Student: The target is the MerR-type HTH transcription regulator domain from Desulfonema limicola.
Target sequence: MKKNDYGIGEVTHLTGVTIKQLRYWEEKNLIPKPERIVCGERAYRRYDEELLKLISTMKKLIDEGMTVSGASKKAQEIITDEEIKNMEVKNDA
Starting nanobody, numbered straight along the chain: EVQLVESGGGVVQPGGSLRLSCVASRIISNLWLIAWYRQTPGNQRDWLATIQQFSGNKYADSVKGRFTVSRDNAKNTVYLQMNSLRPEDTALYYCRDILRNYWGQGTLVTVSS

The two are predicted to dock like this:
Amino acid sequence: MKKNDYGIGEVTHLTGVTIKQLRYWEEKNLIPKPERIVCGERAYRRYDEELLKLISTMKKLIDEGMTVSGASKKAQEIITDEEIKNMEVKNDA
Amino acid sequence: EVQLVESGGGVVQPGGSLRLSCVASRIISNLWLIAWYRQTPGNQRDWLATIQQFSGNKYADSVKGRFTVSRDNAKNTVYLQMNSLRPEDTALYYCRDILRNYWGQGTLVTVSS
């Protein structure tokens, strides 16, 4: 049904992270590599909702003064802790 | 859809050890935030452990000290080393990519004398 993925231009619009920054973060393994799809002669980056959340969280932390590598680590910890807490709540059922 | 493939399950005596593997297809490419779960019949999936890219791994209290997660990036594989196995560890074991919400199909571990 509805796609929950975004192109690199949409990600820059939604988050304020530049195309150069996104490519750099990917190259330096500061974010997971997005999936690629072939469209015509080229492959394009597709970012899903979860990756967009990671990128947005990193941007906010960086704007608050954190280094890029520190923001990557902290954003991952935030997401991990949310998932663990969600699973612990389900265990009560 | 891209899938994860678990392997390494089997039948083992109490006190024994097994190592489970979680391999992603080339389409997933990265195993950044991988978690292991298990499920017994009639119960919900229980979280066991999570491996993180840059931070220390996390473990449920029920397996802390007995289970260890590790990764081999060259093989795009995450492992769950299970030691000192008990009959209550008998379950279907799953890996999950948290950032992409992908699940494997599971590998069965039976701990029985």
């Amino acid at each position: 049904m509805k796609k929950n993925d975004y192109g690199i231009g949409e990600v820059t619009h939604l988050t304020g992270v530049t195309i150069k920054q996104l490519r750099y973060w990917e190259e330096k393994n500061l974010i997971p590599k997005p999936e690629r799809i072939v469209c015509g002669e080229r492959a394009y980056r597709r970012y899903d909702e979860e990756l967009l959340k990671l990128i947005s969280t990193m941007k906010k932390l960086i704007d608050e003064g954190m280094t890029v590598s520190g923001a990557s680590k902290k954003a991952q910890e935030i997401i991990t802790d949310e998932e663990i807490k969600n699973m612990e709540v389900k265990n009560d059922a | 859809e891209v899938q994860l493939v678990e392997s390494g399950g089997g039948v083992v005596q109490p006190g024994g050890s097994l190592r489970l593997s979680c391999v992603a297809s080339r389409i997933i490419s990265n195993l950044w935030l991988i978690a292991w779960y298990r499920q017994t019949p009639g119960n919900q999936r229980d979280w066991l452990a999570t491996i993180q890219q840059f931070s220390g791994n996390k473990y449920a209290d029920s397996v802390k000290g007995r289970f260890t997660v590790s990764r081999d990036n060259a093989k795009n594989t995450v492992y769950l080393q299970m030691n000192s196995l008990r009959p209550e560890d008998t379950a279907l074991y799953y890996c999950r990519d948290i950032l992409r919400n992908y699940w494997g199909q599971g590998t069965l571990v039976t701990v029985s004398s």
Every structure here is computed, and every change in binding is a prediction, not a measurement. The first step makes one replacement in CDR3, L99→K. How does it do?

Tutor: It comes out behind in the prediction, so the starting design stays the current lead. The binder's L99 packs on the target's P32, in a loop, and I79, on a helix. With K99 the model settles on no reliable docking, so there are no new contacts to read. A likely reason is that a charged side chain is a poor match for that greasy spot.

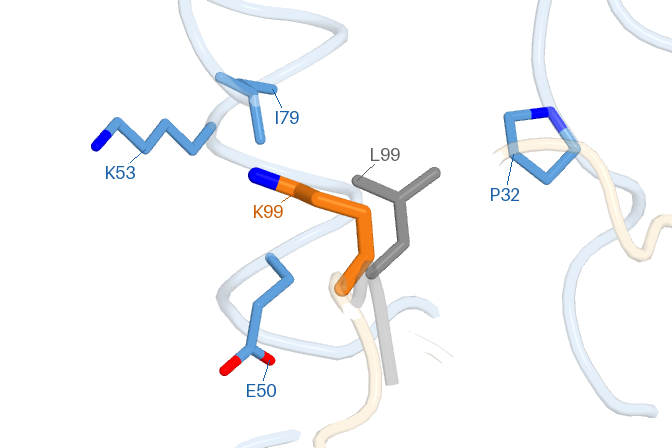
Close-up of L99→K laid onto the earlier design's pose, with the old side chain gray, the new one orange, and the target's P32, E50, K53 and I79 blue. Each close-up shows one of several predicted models, with close polar atoms joined by dashes; the text follows the consensus of the predictions, so the two can differ.

Student: The next step is in CDR1, N30→Q. What happens?

Tutor: This replacement is predicted to improve binding, and Q30 is carried forward. N30 packs on the target's K33, in the same loop as P32. Q30 instead makes hydrogen bonds to N29 and to the backbone of K33. Both side chains end in an amide, but glutamine is longer, which probably helps it reach both partners.

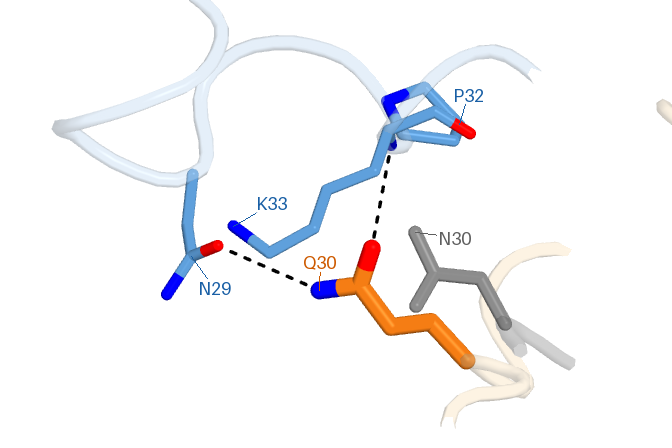
Close-up of N30→Q beside the target's N29, P32 and K33.

Student: Now CDR3 takes two replacements together, L99→P/N101→S. What is the result?

Tutor: The pair is predicted to bind more weakly and is dropped. In the current lead, L99 packs on P32, L54 and I79, while N101 only grazes K3 and E50. The variant gives no dependable pose. Proline restricts the backbone, which may disturb the loop, but the step can't separate its effect from that of S101.

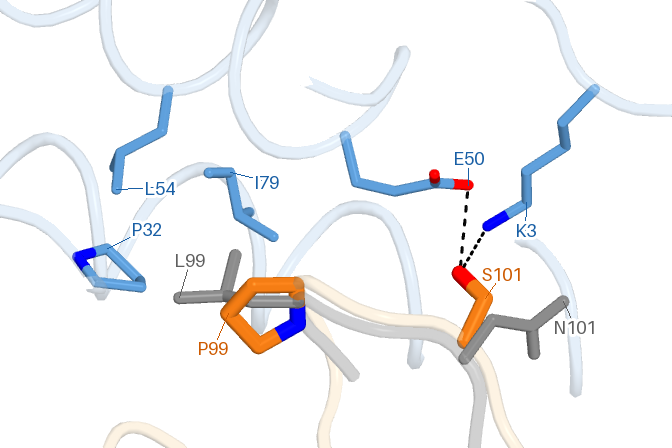
Close-up of L99→P/N101→S near the target's K3, P32, E50, L54 and I79.

Student: CDR2 is next, with S55→V/K58→R. Does the pair help?

Tutor: Together they are predicted to be advantageous, and both stay. S55 packs on the target's K73 and E77 and hydrogen-bonds to E77; V55 keeps the packing but loses the bond. K58 has a salt bridge with D81 and packs on I84; R58 keeps the salt bridge and packs on T80 instead. Elsewhere, L99 gains a backbone-to-backbone hydrogen bond with L51, while Y102 loses its bond to E35. The positive charge facing D81 seems worth keeping, though which replacement brings the gain is unknown.

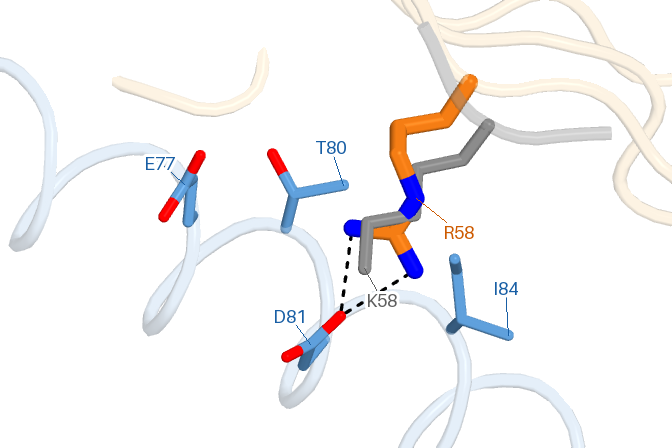
Close-up of K58→R near the target's E77, T80, D81 and I84.

Student: The next step changes four positions, S29→Y/L33→Y in CDR1 and V55→L/R58→L in CDR2. How does it fare?

Tutor: It falls far behind in the prediction, and none of the four is kept. In the current lead, S29 has no steady contact, L33 packs on Q76 and I79, V55 packs on K73 and E77, and R58 pairs with D81. The variant has no trustworthy pose. Leucine at 58 cannot form that salt bridge, which may contribute, but the blame can't be divided among four changes.

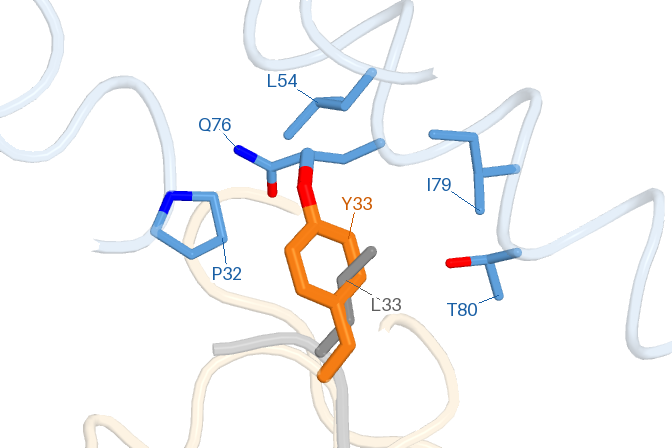
Close-up of L33→Y near the target's P32, L54, Q76, I79 and T80.

Student: Then a single replacement in CDR1, W32→H. What does it do?

Tutor: It is predicted to impair binding, so W32 stays. The tryptophan covers N29, L30, I31 and P32 in the target's loop and reaches Q76 on a helix. H32 still packs on N29, I31 and P32 and gains a hydrogen bond to the backbone of N29, but it loses L30 and Q76. Its smaller, more polar ring probably covers this patch less well.

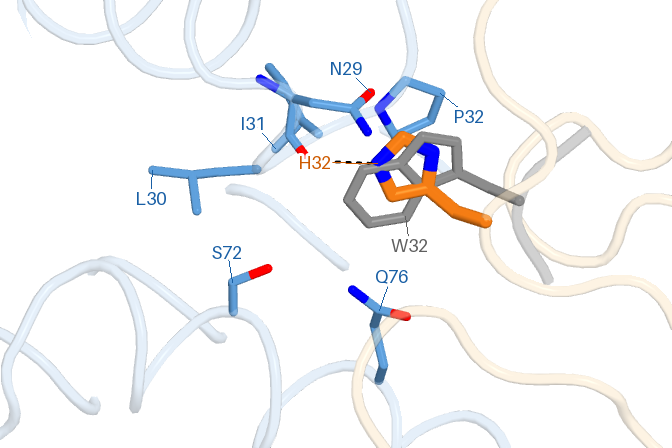
Close-up of W32→H over the target's N29, L30, I31, P32, S72 and Q76.

Student: What about W32→G/L99→Y, one replacement in CDR1 and one in CDR3?

Tutor: The pair is predicted to be severely damaging and is rejected. W32 has the broad contacts just described, and L99 packs on P32, L54 and I79 while its backbone bonds to that of L51. No credible docking emerges for the variant. Glycine has no side chain to cover the loop, a likely part of the trouble, although Y99 is not tested alone.

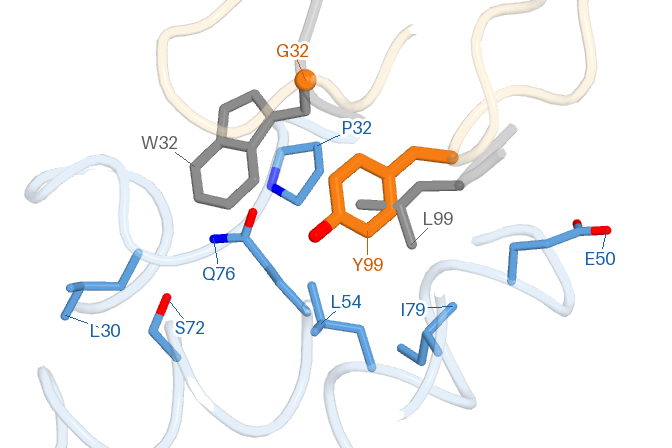
Close-up of W32→G/L99→Y near the target's L30, P32, E50, L54, S72, Q76 and I79.

Student: The next step pairs Q30→I in CDR1 with I98→T in CDR3. Better or worse?

Tutor: Better: the pair is predicted to bind more tightly, and both are carried forward. Q30 gives up its hydrogen bond to N29, and I30 has no steady contact in its place. I98 packs on E83; T98 packs on I79 and E83 and hydrogen-bonds to E83. W32 now also packs on L54, while L99 loses its backbone bond to L51. Threonine's hydroxyl offers a plausible reason for the gain, but the two changes are not separated.

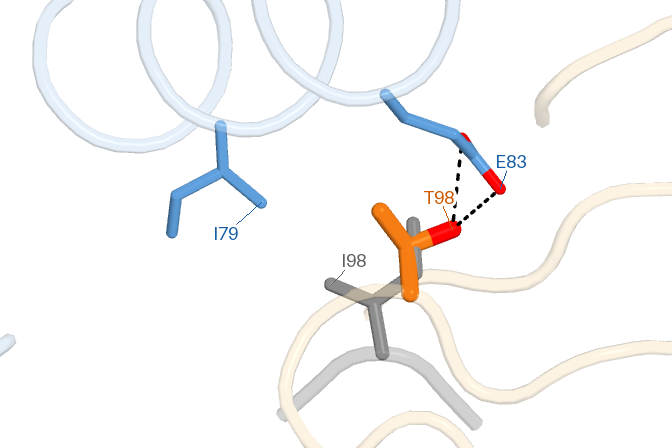
Close-up of I98→T beside the target's I79 and E83.

Student: Four replacements follow: S29→G/W32→F in CDR1 and Q52→L/V55→G in CDR2. What is the outcome?

Tutor: The set comes out ahead in the prediction, and all four join the current lead. The binder also shifts on the target. S29 packs on K33, which G29 only brushes. W32 gives up its contacts with L54 and Q76 and its bond to the backbone of N29, but F32 still packs on N29, L30, I31 and P32. Q52 loses its hydrogen bond to T80, and L52 packs on E77. V55 also packs on E77, whereas G55 touches nothing steadily. In the new pose, Q53 hydrogen-bonds to Q76 and to the backbone of N29. Those new bonds may help, but no single replacement can claim the gain.

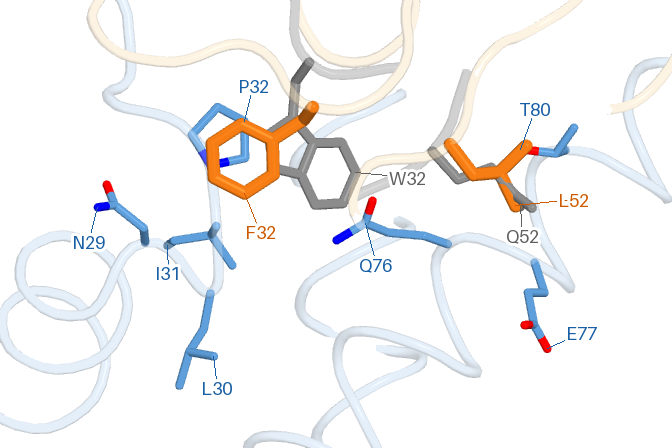
Close-up of W32→F/Q52→L near the target's N29, L30, I31, P32, Q76, E77 and T80.

Student: Position 32 changes again, alone: F32→Y. Is the extra hydroxyl useful?

Tutor: Not in the prediction, where it comes out behind, so F32 stays. Y32 packs on N29, I31 and P32 and gains a hydrogen bond to the backbone of I31, but it loses L30. Elsewhere, L52 loses E77 and R100 loses its bond to the backbone of K33. The one new bond probably doesn't repay those losses.

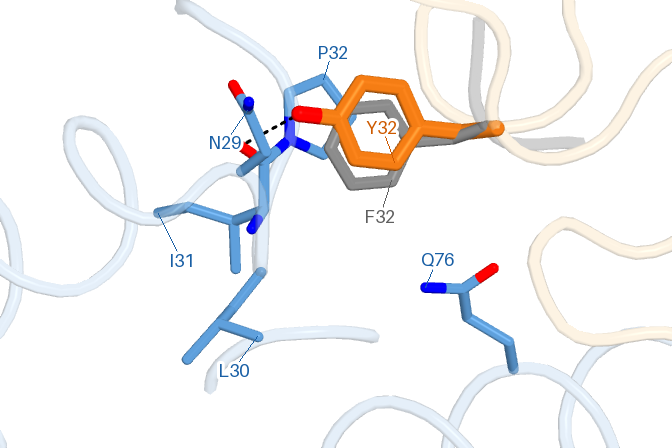
Close-up of F32→Y over the target's N29, L30, I31, P32 and Q76.

Student: L99→K returns, this time on the new current lead. Does the changed background matter?

Tutor: It doesn't rescue it: the replacement is predicted to weaken binding greatly, and L99 stays. The leucine packs on P32, L54 and I79, and its backbone is again bonded to that of L51. With K99, no convincing pose remains. As before, a positive charge is probably out of place among such nonpolar neighbors.

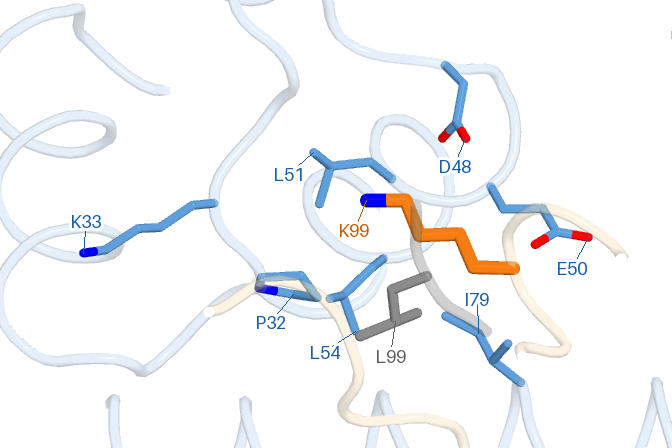
Close-up of L99→K near the target's P32, K33, D48, E50, L51, L54 and I79.

Student: Next come I27→V in CDR1 and N101→G in CDR3. How do they do?

Tutor: They are predicted to impair binding, and neither is kept. Both I27 and V27 only skim K33. N101 lies lightly against K3, D48 and E50, and G101 loses the touch on E50. The clearer change is at R100, which no longer hydrogen-bonds to the backbone of K33. That loss may explain the result, though the two replacements can't be told apart.

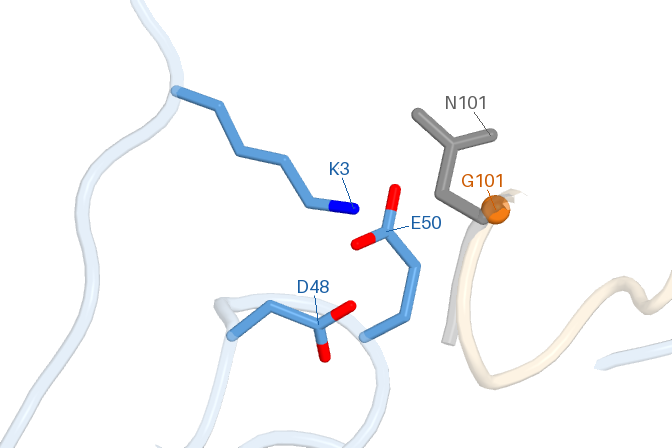
Close-up of N101→G near the target's K3, D48 and E50.

Student: A wider step now: I27→Y in CDR1, F54→D in CDR2, and R96→N/N101→D in CDR3. What is predicted?

Tutor: The set is predicted to be tolerated, about level with the current lead, so it is not carried forward. Y27 packs on K33. F54 packs on S72 and K73; D54 keeps K73, now with a salt bridge. R96 loses its salt bridges with E50 and E83, since N96 has no steady contact. D101 forms a salt bridge with K3 but sits near D48, which has the same charge. The new charge pairs may roughly offset the lost ones.

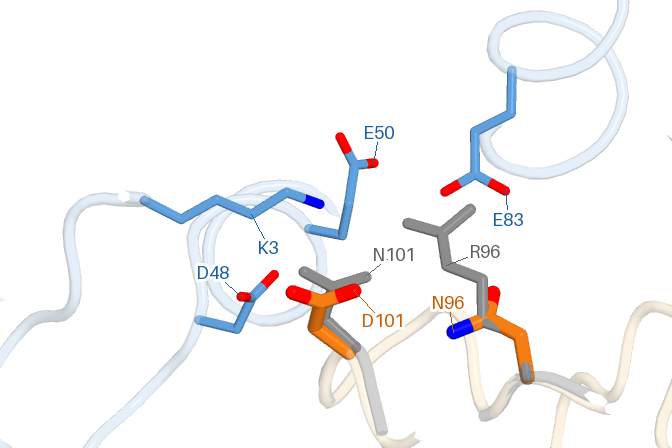
Close-up of R96→N/N101→D near the target's K3, D48, E50 and E83.

Student: Then G29→S/F32→H/L33→N in CDR1, with F54→G in CDR2. Where does that land?

Tutor: Far behind in the prediction, so all four are dropped. S29 has no steady contact. F32 covers N29, L30, I31 and P32, but H32 keeps only P32 and adds Q76. L33 packs on Q76, while N33 hydrogen-bonds to T80 and to the backbone of Q76. G54 loses most of what F54 has on S72 and K73. The new polar bonds probably can't replace so much lost packing, but the shares are unknown.

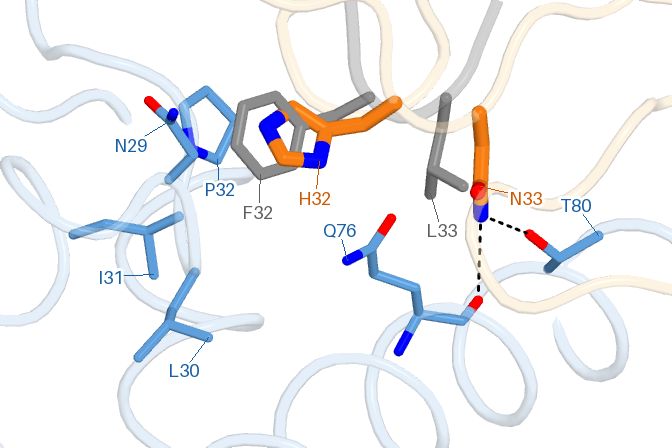
Close-up of F32→H/L33→N near the target's N29, L30, I31, P32, Q76 and T80.

Student: What if polar side chains replace two leucines, L33→Q/L52→K?

Tutor: That is predicted to be strongly damaging, and both leucines stay. L33 packs on Q76; Q33 packs on and hydrogen-bonds to T80 instead. L52 packs on E77; K52 packs on T80 and forms a salt bridge with D81. Around them, T50 loses T80, L99 loses L54, and Q53 loses its bond to the backbone of N29. The added polar contacts seem not to make up for that disruption.

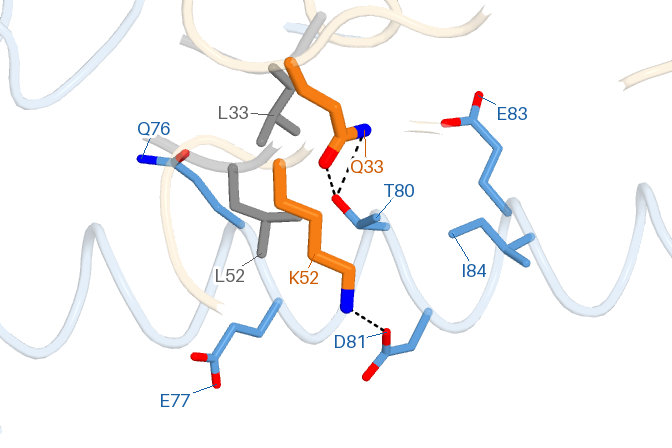
Close-up of L33→Q/L52→K near the target's Q76, E77, T80, D81, E83 and I84.

Student: Back in CDR3, the next step is T98→S/L99→D. And the prediction?

Tutor: Binding is predicted to be much weaker, so T98 and L99 remain. T98 only grazes E50 and E83, and S98 has no steady contact. D99 barely meets P32, losing L54, I79 and the backbone bond to L51. R100 picks up a salt bridge with E35 but stops packing on P32. A negative charge is probably as unwelcome at 99 as a positive one, though S98 came with it.

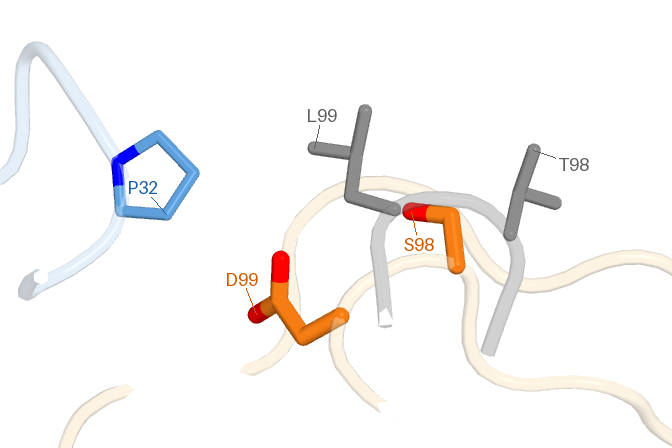
Close-up of T98→S/L99→D near the target's P32, with the old binder laid onto the new pose.

Student: Now F32→W in CDR1 joins N101→D in CDR3. Does the larger ring pay off?

Tutor: No, the pair comes out far behind in the prediction, and F32 and N101 stay. W32 keeps all of F32's contacts, N29, L30, I31 and P32, and adds Q76. D101 lies near E50, which has the same charge, and Q53 loses its bond to the backbone of N29. Repulsion may contribute, but these contacts don't account for so large a drop.

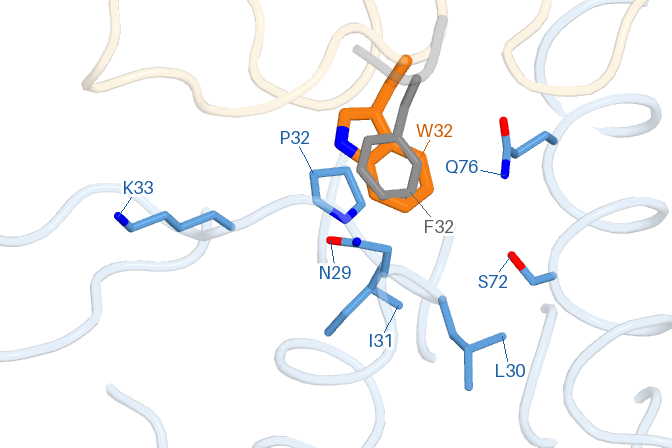
Close-up of F32→W over the target's N29, L30, I31, P32, K33, S72 and Q76.

Student: One more combination: G29→L/F54→D/T98→N/L99→F. How does it compare?

Tutor: It is predicted to bind far more weakly, and none of it is kept. L29 has no steady contact. D54 still packs on K73 but loses S72, and this time forms no salt bridge. N98 makes only light contacts. F99 packs on P32, E50, L51 and L54, but loses I79 and the backbone bond to L51. The bulkier ring may fit less well than leucine, though four changes came together.

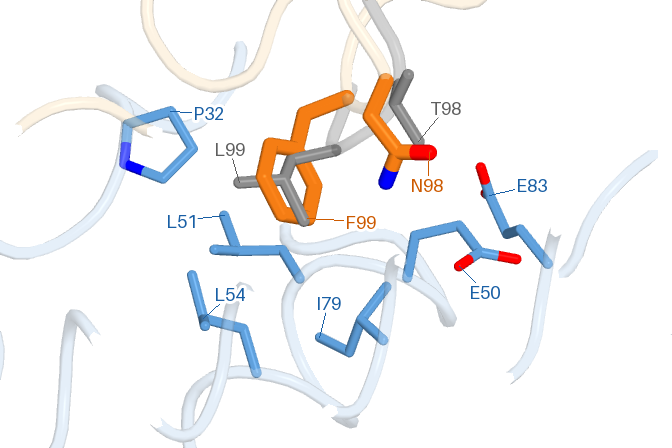
Close-up of T98→N/L99→F near the target's P32, E50, L51, L54, I79 and E83.

Student: So which design finishes as the overall best?

Tutor: The one that has led since S29→G/W32→F/Q52→L/V55→G. It is predicted to bind far more tightly than the starting design, from which it differs by S29→G, N30→I, W32→F, Q52→L, S55→G, K58→R and I98→T.
Final nanobody: EVQLVESGGGVVQPGGSLRLSCVASRIIGILFLIAWYRQTPGNQRDWLATILQFGGNRYADSVKGRFTVSRDNAKNTVYLQMNSLRPEDTALYYCRDTLRNYWGQGTLVTVSS

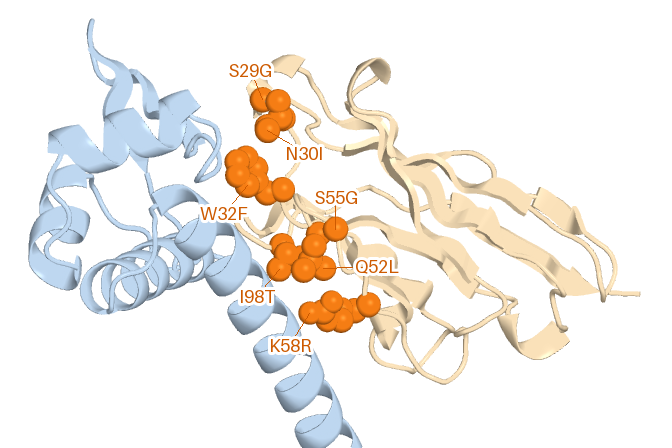
The whole final complex, with the target pale blue, the binder pale orange, and the side chains that differ from the start shown as orange spheres.

Student: What does this target want from a binder?

Tutor: The predictions favor a nonpolar core with charge pairs around it. The clearest position is 99, where leucine packs on P32, L54 and I79. Lysine fails there alone in two backgrounds, and proline, tyrosine, aspartate and phenylalanine all sit in losing combinations. Position 32 wants a large aromatic side chain over N29 to P32. Phenylalanine serves in the final design and tryptophan in earlier ones; histidine and tyrosine each lose when tested alone, so extra polarity there is best avoided.

Leucine at 33, against Q76, and at 52, against E77, also looks worth keeping, but their polar replacements were never tested singly. At 58, a positive side chain suits D81, and arginine is in the best design; leucine there appears only in a losing set. R96 pairs with E50 and E83, yet one set without it holds level, so it may be replaceable when other charge pairs form. R100 is worth protecting for its bond to the backbone of K33, which disappears in two of the weaker variants.

Some positions stay uncertain. At 30, glutamine beats asparagine on its own, while isoleucine wins only alongside T98. Glycine at 29 and 55 arrives in a winning set, so its own value is unknown. At 101, aspartate meets K3 in a set that holds level but lies near E50 in one that fails, so a negative charge there is a risk.